Designing a minibinder against a Helicobacter PKD domain-containing protein

The target was a PKD domain-containing protein from Helicobacter, possibly just one domain of it. The binder was an 87-residue, three-helix miniprotein. All structures and binding outcomes described here were computed, and none was measured.

Target sequence: MPDYNTDFDTTIIEIYVTKSIIAINEVISFHIVTSIELVEAEWDFGDGQTSTQKDNILKSYSKSGSYNVMLKALVSVQNEEYENDKTQEKFLIKEYFRNLEVLVC

Starting binder sequence: SSEEEEEALEAKYWASFYRLSKRVKEAPSPEEEEELAEELIEVLEAFIEFLKRQGEEQPAEIFEEVLRLFRRKLKRVERKLEEEREQ

In silico complex, binder last:
């Protein structure tokens, strides 16, 4: 059985919004909760707006509707094969996708 | 009002979490990493308790997982520091 105790196998990347049912023009915050440093964050708020901010984001919506908010997060993880083959890259880039819904009344 | 006080406290927890988690990840030494991780763990414990009092169970559960990871990280750093002192 493979060893169970490696830090690179335990990755927490989650998104959270302070309030998901809101009024038009109500300001809310989007957050990334992570156990690992992000190389890149790419937000799509579902209304044509985007952001690359890695910390909390203040946002409001000017039109009612249901919006699918998506995060693409890139992280750098250590390549397991590097210890066995030093000709390989030491670090690999992994992509994670997360989404949530905001309902604007 | 108490509602405004709760919002301010939540904002302080988020700010502390962002600041400390970044500093732990960027710590230049195991000694600094240990100190920052201990501080972050205290903030996480308090923030989780706050979220539970507010009925915010989902974010509390997420932060509990984060707390467990940083507790393991702290134990590894502590063992590394103890080994260095014995060398």
């Amino acid at each position: 059985m493979p060893d169970y105790n490696t830090d690179f196998d335990t990755t927490i990347i989650e998104i959270y919004v302070t309030k998901s049912i809101i009024a038009i023009n109500e300001v809310i915050s989007f957050h990334i909760v992570t156990s690992i440093e992000l190389v890149e964050a790419e937000w799509d708020f579902g209304d044509g707006q985007t952001s690359t901010q890695k910390d909390n984001i203040l946002k409001s919506y000017s039109k009612s509707g249901s919006y699918n908010v998506m995060l693409k997060a890139l992280v750098s993880v250590q390549n397991e094969e590097y210890e066995n083959d030093k000709t390989q890259e030491k670090f690999l880039i992994k992509e994670y996708f997360r989404n949530l819904e905001v309902l604007v009344c | 009002s108490s509602e405004e006080e709760e919002e301010a406290l939540e904002a302080k927890y988020w700010a502390s979490f962002y600041r400390l988690s970044k500093r732990v990840k960027e710590a230049p030494s195991p000694e600094e990493e240990e100190e920052l991780a201990e501080e972050l763990i205290e903030v996480l414990e308090a923030f989780i308790e706050f979220l539970k009092r507010q009925g915010e169970e989902q974010p509390a559960e997420i932060f509990e997982e984060v707390l467990r990871l940083f507790r393991r990280k702290l134990k590894r750093v502590e063992r590394k520091l103890e080994e260095e002192r014995e060398q």

The site was a strand surface around the target's Y16, H31 and V33, bordered by loops. From helix 1, binder W14 lay across all three residues, F17 touched V33, Y18 hydrogen-bonded to H31, and K25 reached E37. From helix 3, binder P59 met target Y16, I62 and F63 met V33, and V66 and L69 met I12. Each step mutated the current lead, the best design up to that point, and was compared with it.

Step 1. The mutation E33→M replaced a glutamate in binder helix 2 that had no steady contact with the target. The edited binder was predicted to bind more strongly and became the current lead. Methionine made no steady contact either, so the interface contacts did not explain the gain.

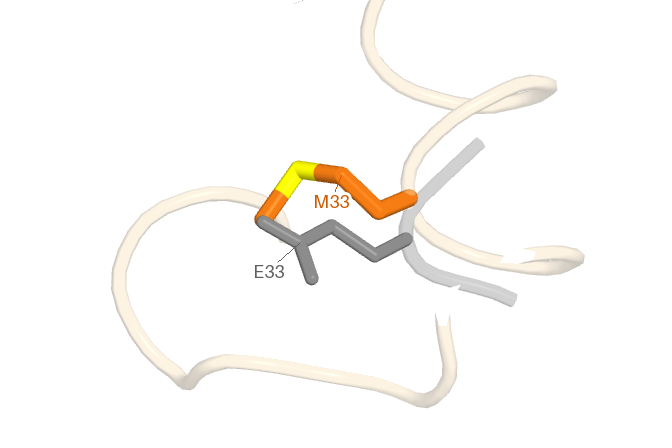
Binder E33→M, with the old side chain in gray and the new one in orange; target residues, blue in these close-ups, are too distant to be drawn here. In every panel, a dashed line is a polar contact in that particular model; some don't hold up in repeat predictions, and the text doesn't count them.

Step 2. E56→D shortened a binder loop residue that grazed target Y16 and T18, and R76→H replaced a helix 3 arginine resting on target F8. The computed result was probably no real difference in affinity, and the lead was kept. In a shifted pose, D56 still grazed Y16, H76 hydrogen-bonded to target D7, and binder K73 picked up F8. The new contacts may simply have offset the old.

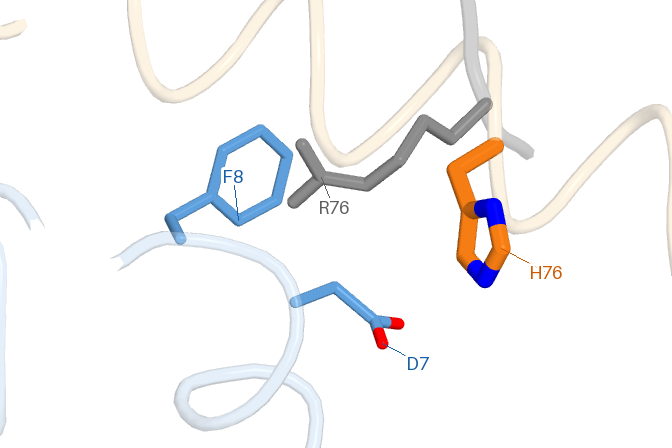
Binder R76→H beside target D7 and F8.

Step 3. E65→Q removed the charge from a helix 3 residue lying against target I12. The change left predicted affinity about the same and was not kept. Glutamine only brushed I12, and binder Y18 lost its hydrogen bond to the backbone of target I32. Neither that bond nor the charge at 65 appeared decisive.

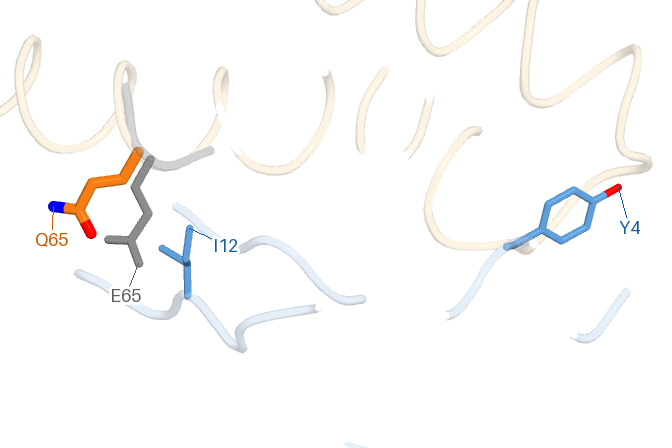
Binder E65→Q with target Y4 and I12.

Step 4. P59→M and F63→N changed helix 3 residues that contacted target Y16 and V33, respectively. The modelled verdict was strongly destabilizing for binding, and both were dropped. No reliable binding pose emerged. Putting a small polar amide against a valine plausibly sacrificed hydrophobic packing, but the methionine could also have been responsible.

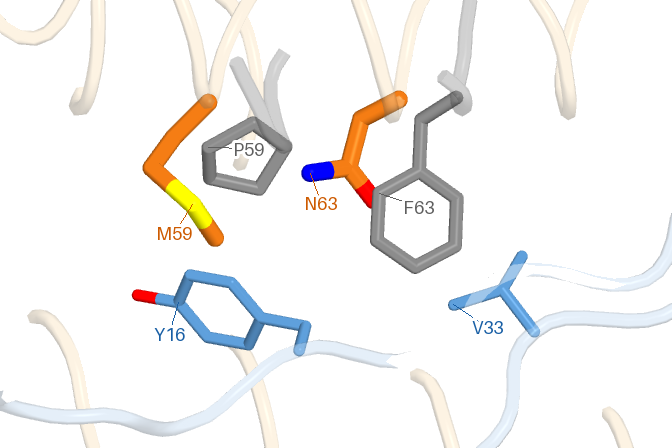
Binder P59→M and F63→N near target Y16 and V33, with the variant laid onto the earlier design's pose.

Step 5. R76→V put a short, branched side chain in place of the arginine on target F8. The variant was expected to bind about as strongly, so the lead stood. Valine made no steady target contact, while binder P30 gained one with target Y4. Together with step 2, this suggested that the arginine was dispensable at this stage.

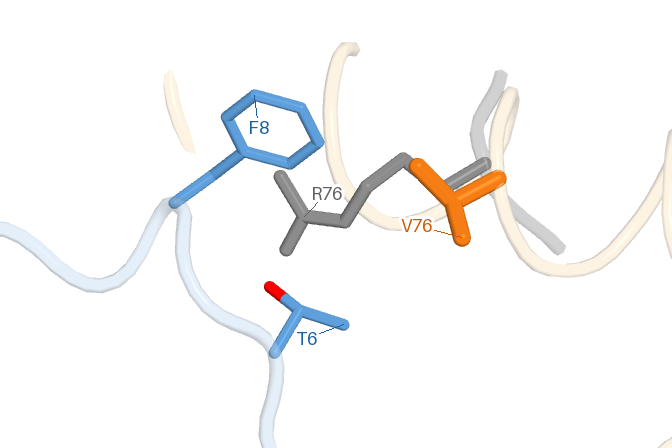
Binder R76→V with target T6 and F8.

Step 6. F63→L exchanged the aromatic ring against target V33 for an aliphatic side chain. The prediction showed little difference in affinity, and phenylalanine stayed. Leucine made only marginal contact with V33, binder E65 left target I12, and binder E26 came near the like-charged target E37. A somewhat smaller hydrophobic residue seemed adequate in this pose.

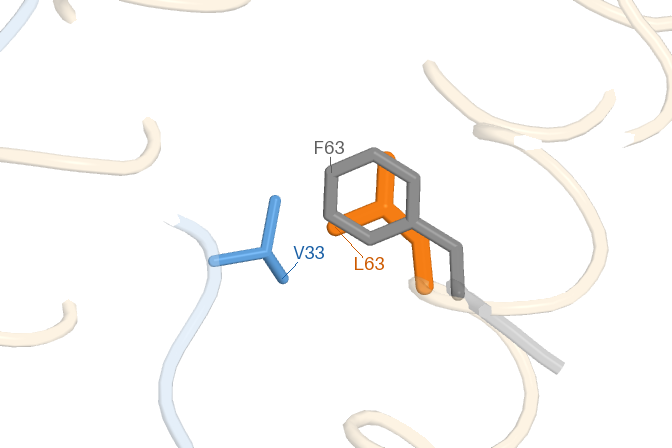
Binder F63→L next to target V33.

Step 7. K25→E reversed the charge of a helix 1 lysine that hydrogen-bonded to target T34 and lay against I36 and E37. R72→Y replaced a helix 3 arginine that grazed target D7. Together they decreased predicted affinity and were discarded. The complex could not be modelled with confidence. Both mutations removed positive charge near acidic target residues, and E25 may have repelled E37, though their effects were not separated.

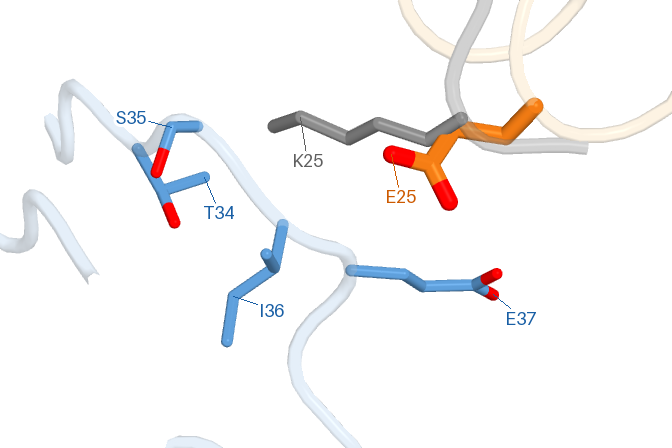
Binder K25→E beside target T34, S35, I36 and E37.

Step 8. P59→N replaced the proline near the start of helix 3, which sat against target Y16. It was computed to be strongly stabilizing for binding, and the variant became the current lead. Asparagine kept the Y16 contact and added a hydrogen bond to the backbone of target V17, something a proline side chain cannot offer. The pose shifted, bringing binder L51, I62 and F63 onto Y16, while binder Y18 lost contacts with I32 and N56, and E65 left I12. The likely benefit was a polar anchor on the strand combined with fuller burial of the target tyrosine.

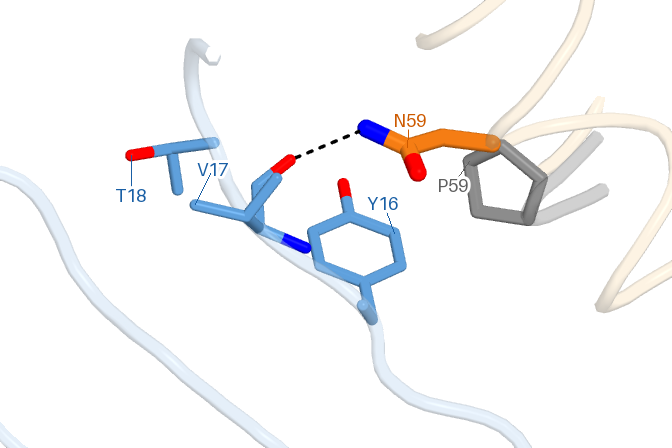
Binder P59→N with target Y16, V17 and T18.

Step 9. F63→W enlarged the ring that now touched both target Y16 and V33. This binder was predicted to bind far less strongly and was set aside. It adopted a different pose, in which tryptophan merely skimmed target T34. The indole was probably too large for the space that phenylalanine filled.

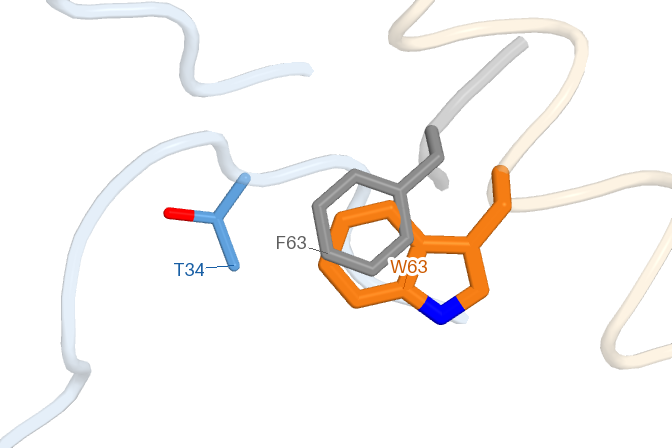
Binder F63→W near target T34, with the old binder laid onto the new pose.

Step 10. L51→F changed a helix 2 leucine lying on target Y16, and Q58→R changed a helix 3 residue with no steady target contact. The models indicated a large loss of affinity, so neither was kept. Neither new side chain held a contact with the target, and binder N59 lost its bond to the V17 backbone. Binder Y18 and E65 regained contacts they had made before step 8. The phenyl ring may have disrupted the arrangement around Y16, although arginine could have contributed.

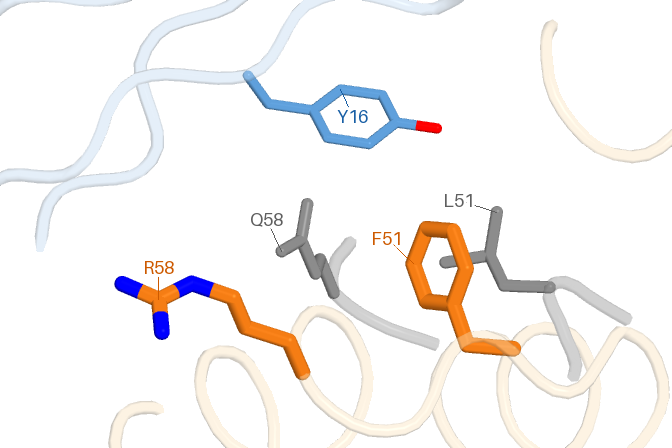
Binder L51→F and Q58→R with target Y16.

Step 11. L51→Y, on its own, replaced the same leucine on target Y16. The change sharply decreased predicted affinity, and leucine was retained. No dependable pose was found. This isolated result supported the inference from step 10 that an aromatic ring fitted poorly at 51.

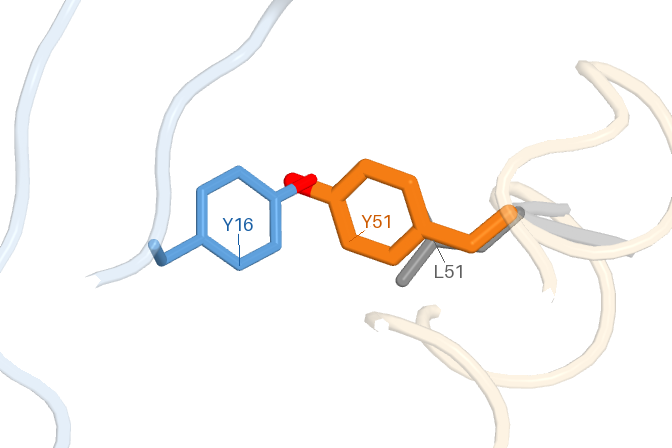
Binder L51→Y near target Y16, with the variant laid onto the earlier design's pose.

Step 12. K25→T shortened the lysine that ran along target T34 to E37, and I62→Y enlarged a helix 3 residue touching target E14, Y16 and V33. The pair was modelled as strongly destabilizing for binding and was not carried forward. The binder's placement became uncertain. Threonine lacks lysine's reach and charge, and tyrosine may have crowded the center of the interface; either could have accounted for the loss.

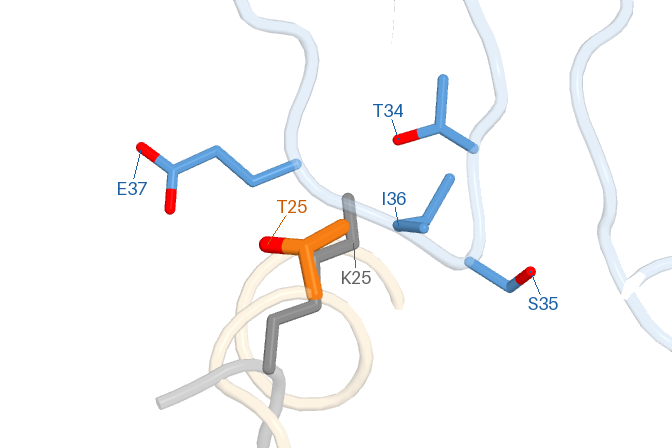
Binder K25→T with target T34, S35, I36 and E37.

Step 13. W14→M replaced the helix 1 indole spanning target Y16, H31 and V33. Y18→F removed the hydroxyl from a residue that hydrogen-bonded to target H31 and also touched D55. With both mutations, binding was expected to be much weaker, and the lead was unchanged. The prediction gave no trustworthy pose. Losing a broad, flat packing surface and a neighboring hydrogen bond was a plausible cause, but their shares remained unknown.

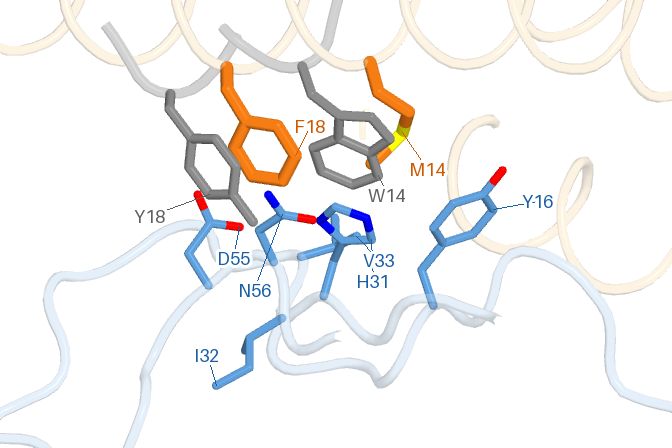
Binder W14→M and Y18→F with target Y16, H31, I32, V33, D55 and N56.

Step 14. K80→R swapped one basic residue for another late in helix 3, where there was no steady target contact. Computed affinity was probably no different, and lysine stayed. Arginine just brushed target M1 and Y4, apparently too lightly to matter.

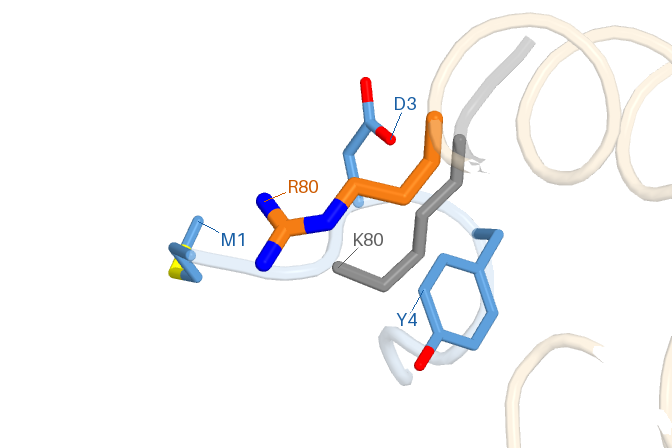
Binder K80→R near target M1, D3 and Y4.

Step 15. A27→S changed a binder loop residue with no steady target contact, and R76→W replaced the arginine, which by now only grazed target D3 and D7. The combination greatly decreased predicted affinity and was dropped. Serine skimmed target M1, while tryptophan settled against P2, Y4 and D7. Binder E6 and E10 gained hydrogen bonds to target Y16 and H31, but W14 left Y16, F17 moved from V33 to T34, and Y18 lost its bond to H31. The new contacts seemed to come at the expense of more valuable central ones, though neither mutation was tested alone.

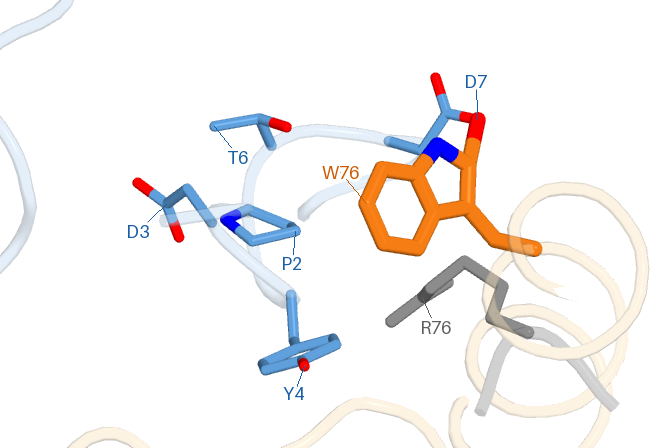
Binder R76→W with target P2, D3, Y4, T6 and D7.

Step 16. P30→L in helix 2 and F70→Y in helix 3 changed residues that had no steady target contact. The modelled verdict was stabilizing for binding, and the variant became the current lead. Leucine packed against target Y4 and tyrosine against F8. As the pose shifted, binder E10 reached target T18, and K25 formed a salt bridge with E37 in place of its contacts with T34 and S35. Binder F17 left V33, and binder E3 approached the like-charged target E26. Covering the aromatic residues of the target's N-terminal loop probably helped, but the credit belonged to the pair.

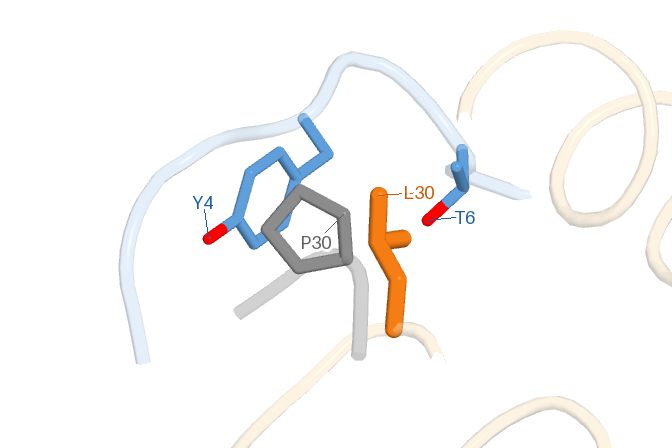
Binder P30→L with target Y4 and T6.

The best design overall came from step 16 and carried P30→L, E33→M, P59→N and F70→Y. It was predicted to bind far more strongly than the starting design, with a confidently modelled interface.

Final binder sequence: SSEEEEEALEAKYWASFYRLSKRVKEAPSLEEMEELAEELIEVLEAFIEFLKRQGEEQNAEIFEEVLRLYRRKLKRVERKLEEEREQ

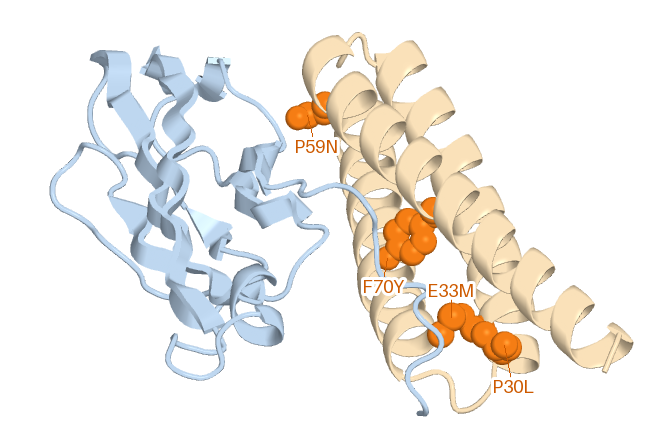
The whole final complex, with the target in pale blue, the binder in pale orange and side chains that differ from the start as orange spheres.

The predictions favored, above all, a close fit around target Y16, H31 and V33. On the binder, that meant a broad aromatic at 14, a hydrogen-bonding tyrosine at 18, compact aliphatic residues at 51 and 62, phenylalanine at 63, and asparagine at 59 to reach the V17 backbone. The evidence was most direct for 51, 59 and 63, since 14, 18 and 62 changed only in paired mutations.

Around that center, the models favored hydrophobic cover for target Y4 and F8, supplied by binder L30, L69 and Y70, and basic residues facing acidic ones: binder K25 at target E37, and R72 and R76 at D9. Binder K73 and K80 added hydrogen bonds to the N-terminal loop, although 76 and 80 had tolerated some substitutions in earlier poses. The changes to avoid, on these predictions, were aromatics at 51 and tryptophan at 63 and, less certainly, added bulk at 62 or 76, loss of the positive charge at 25, and any peripheral contact gained at the cost of the hold on target Y16 and H31.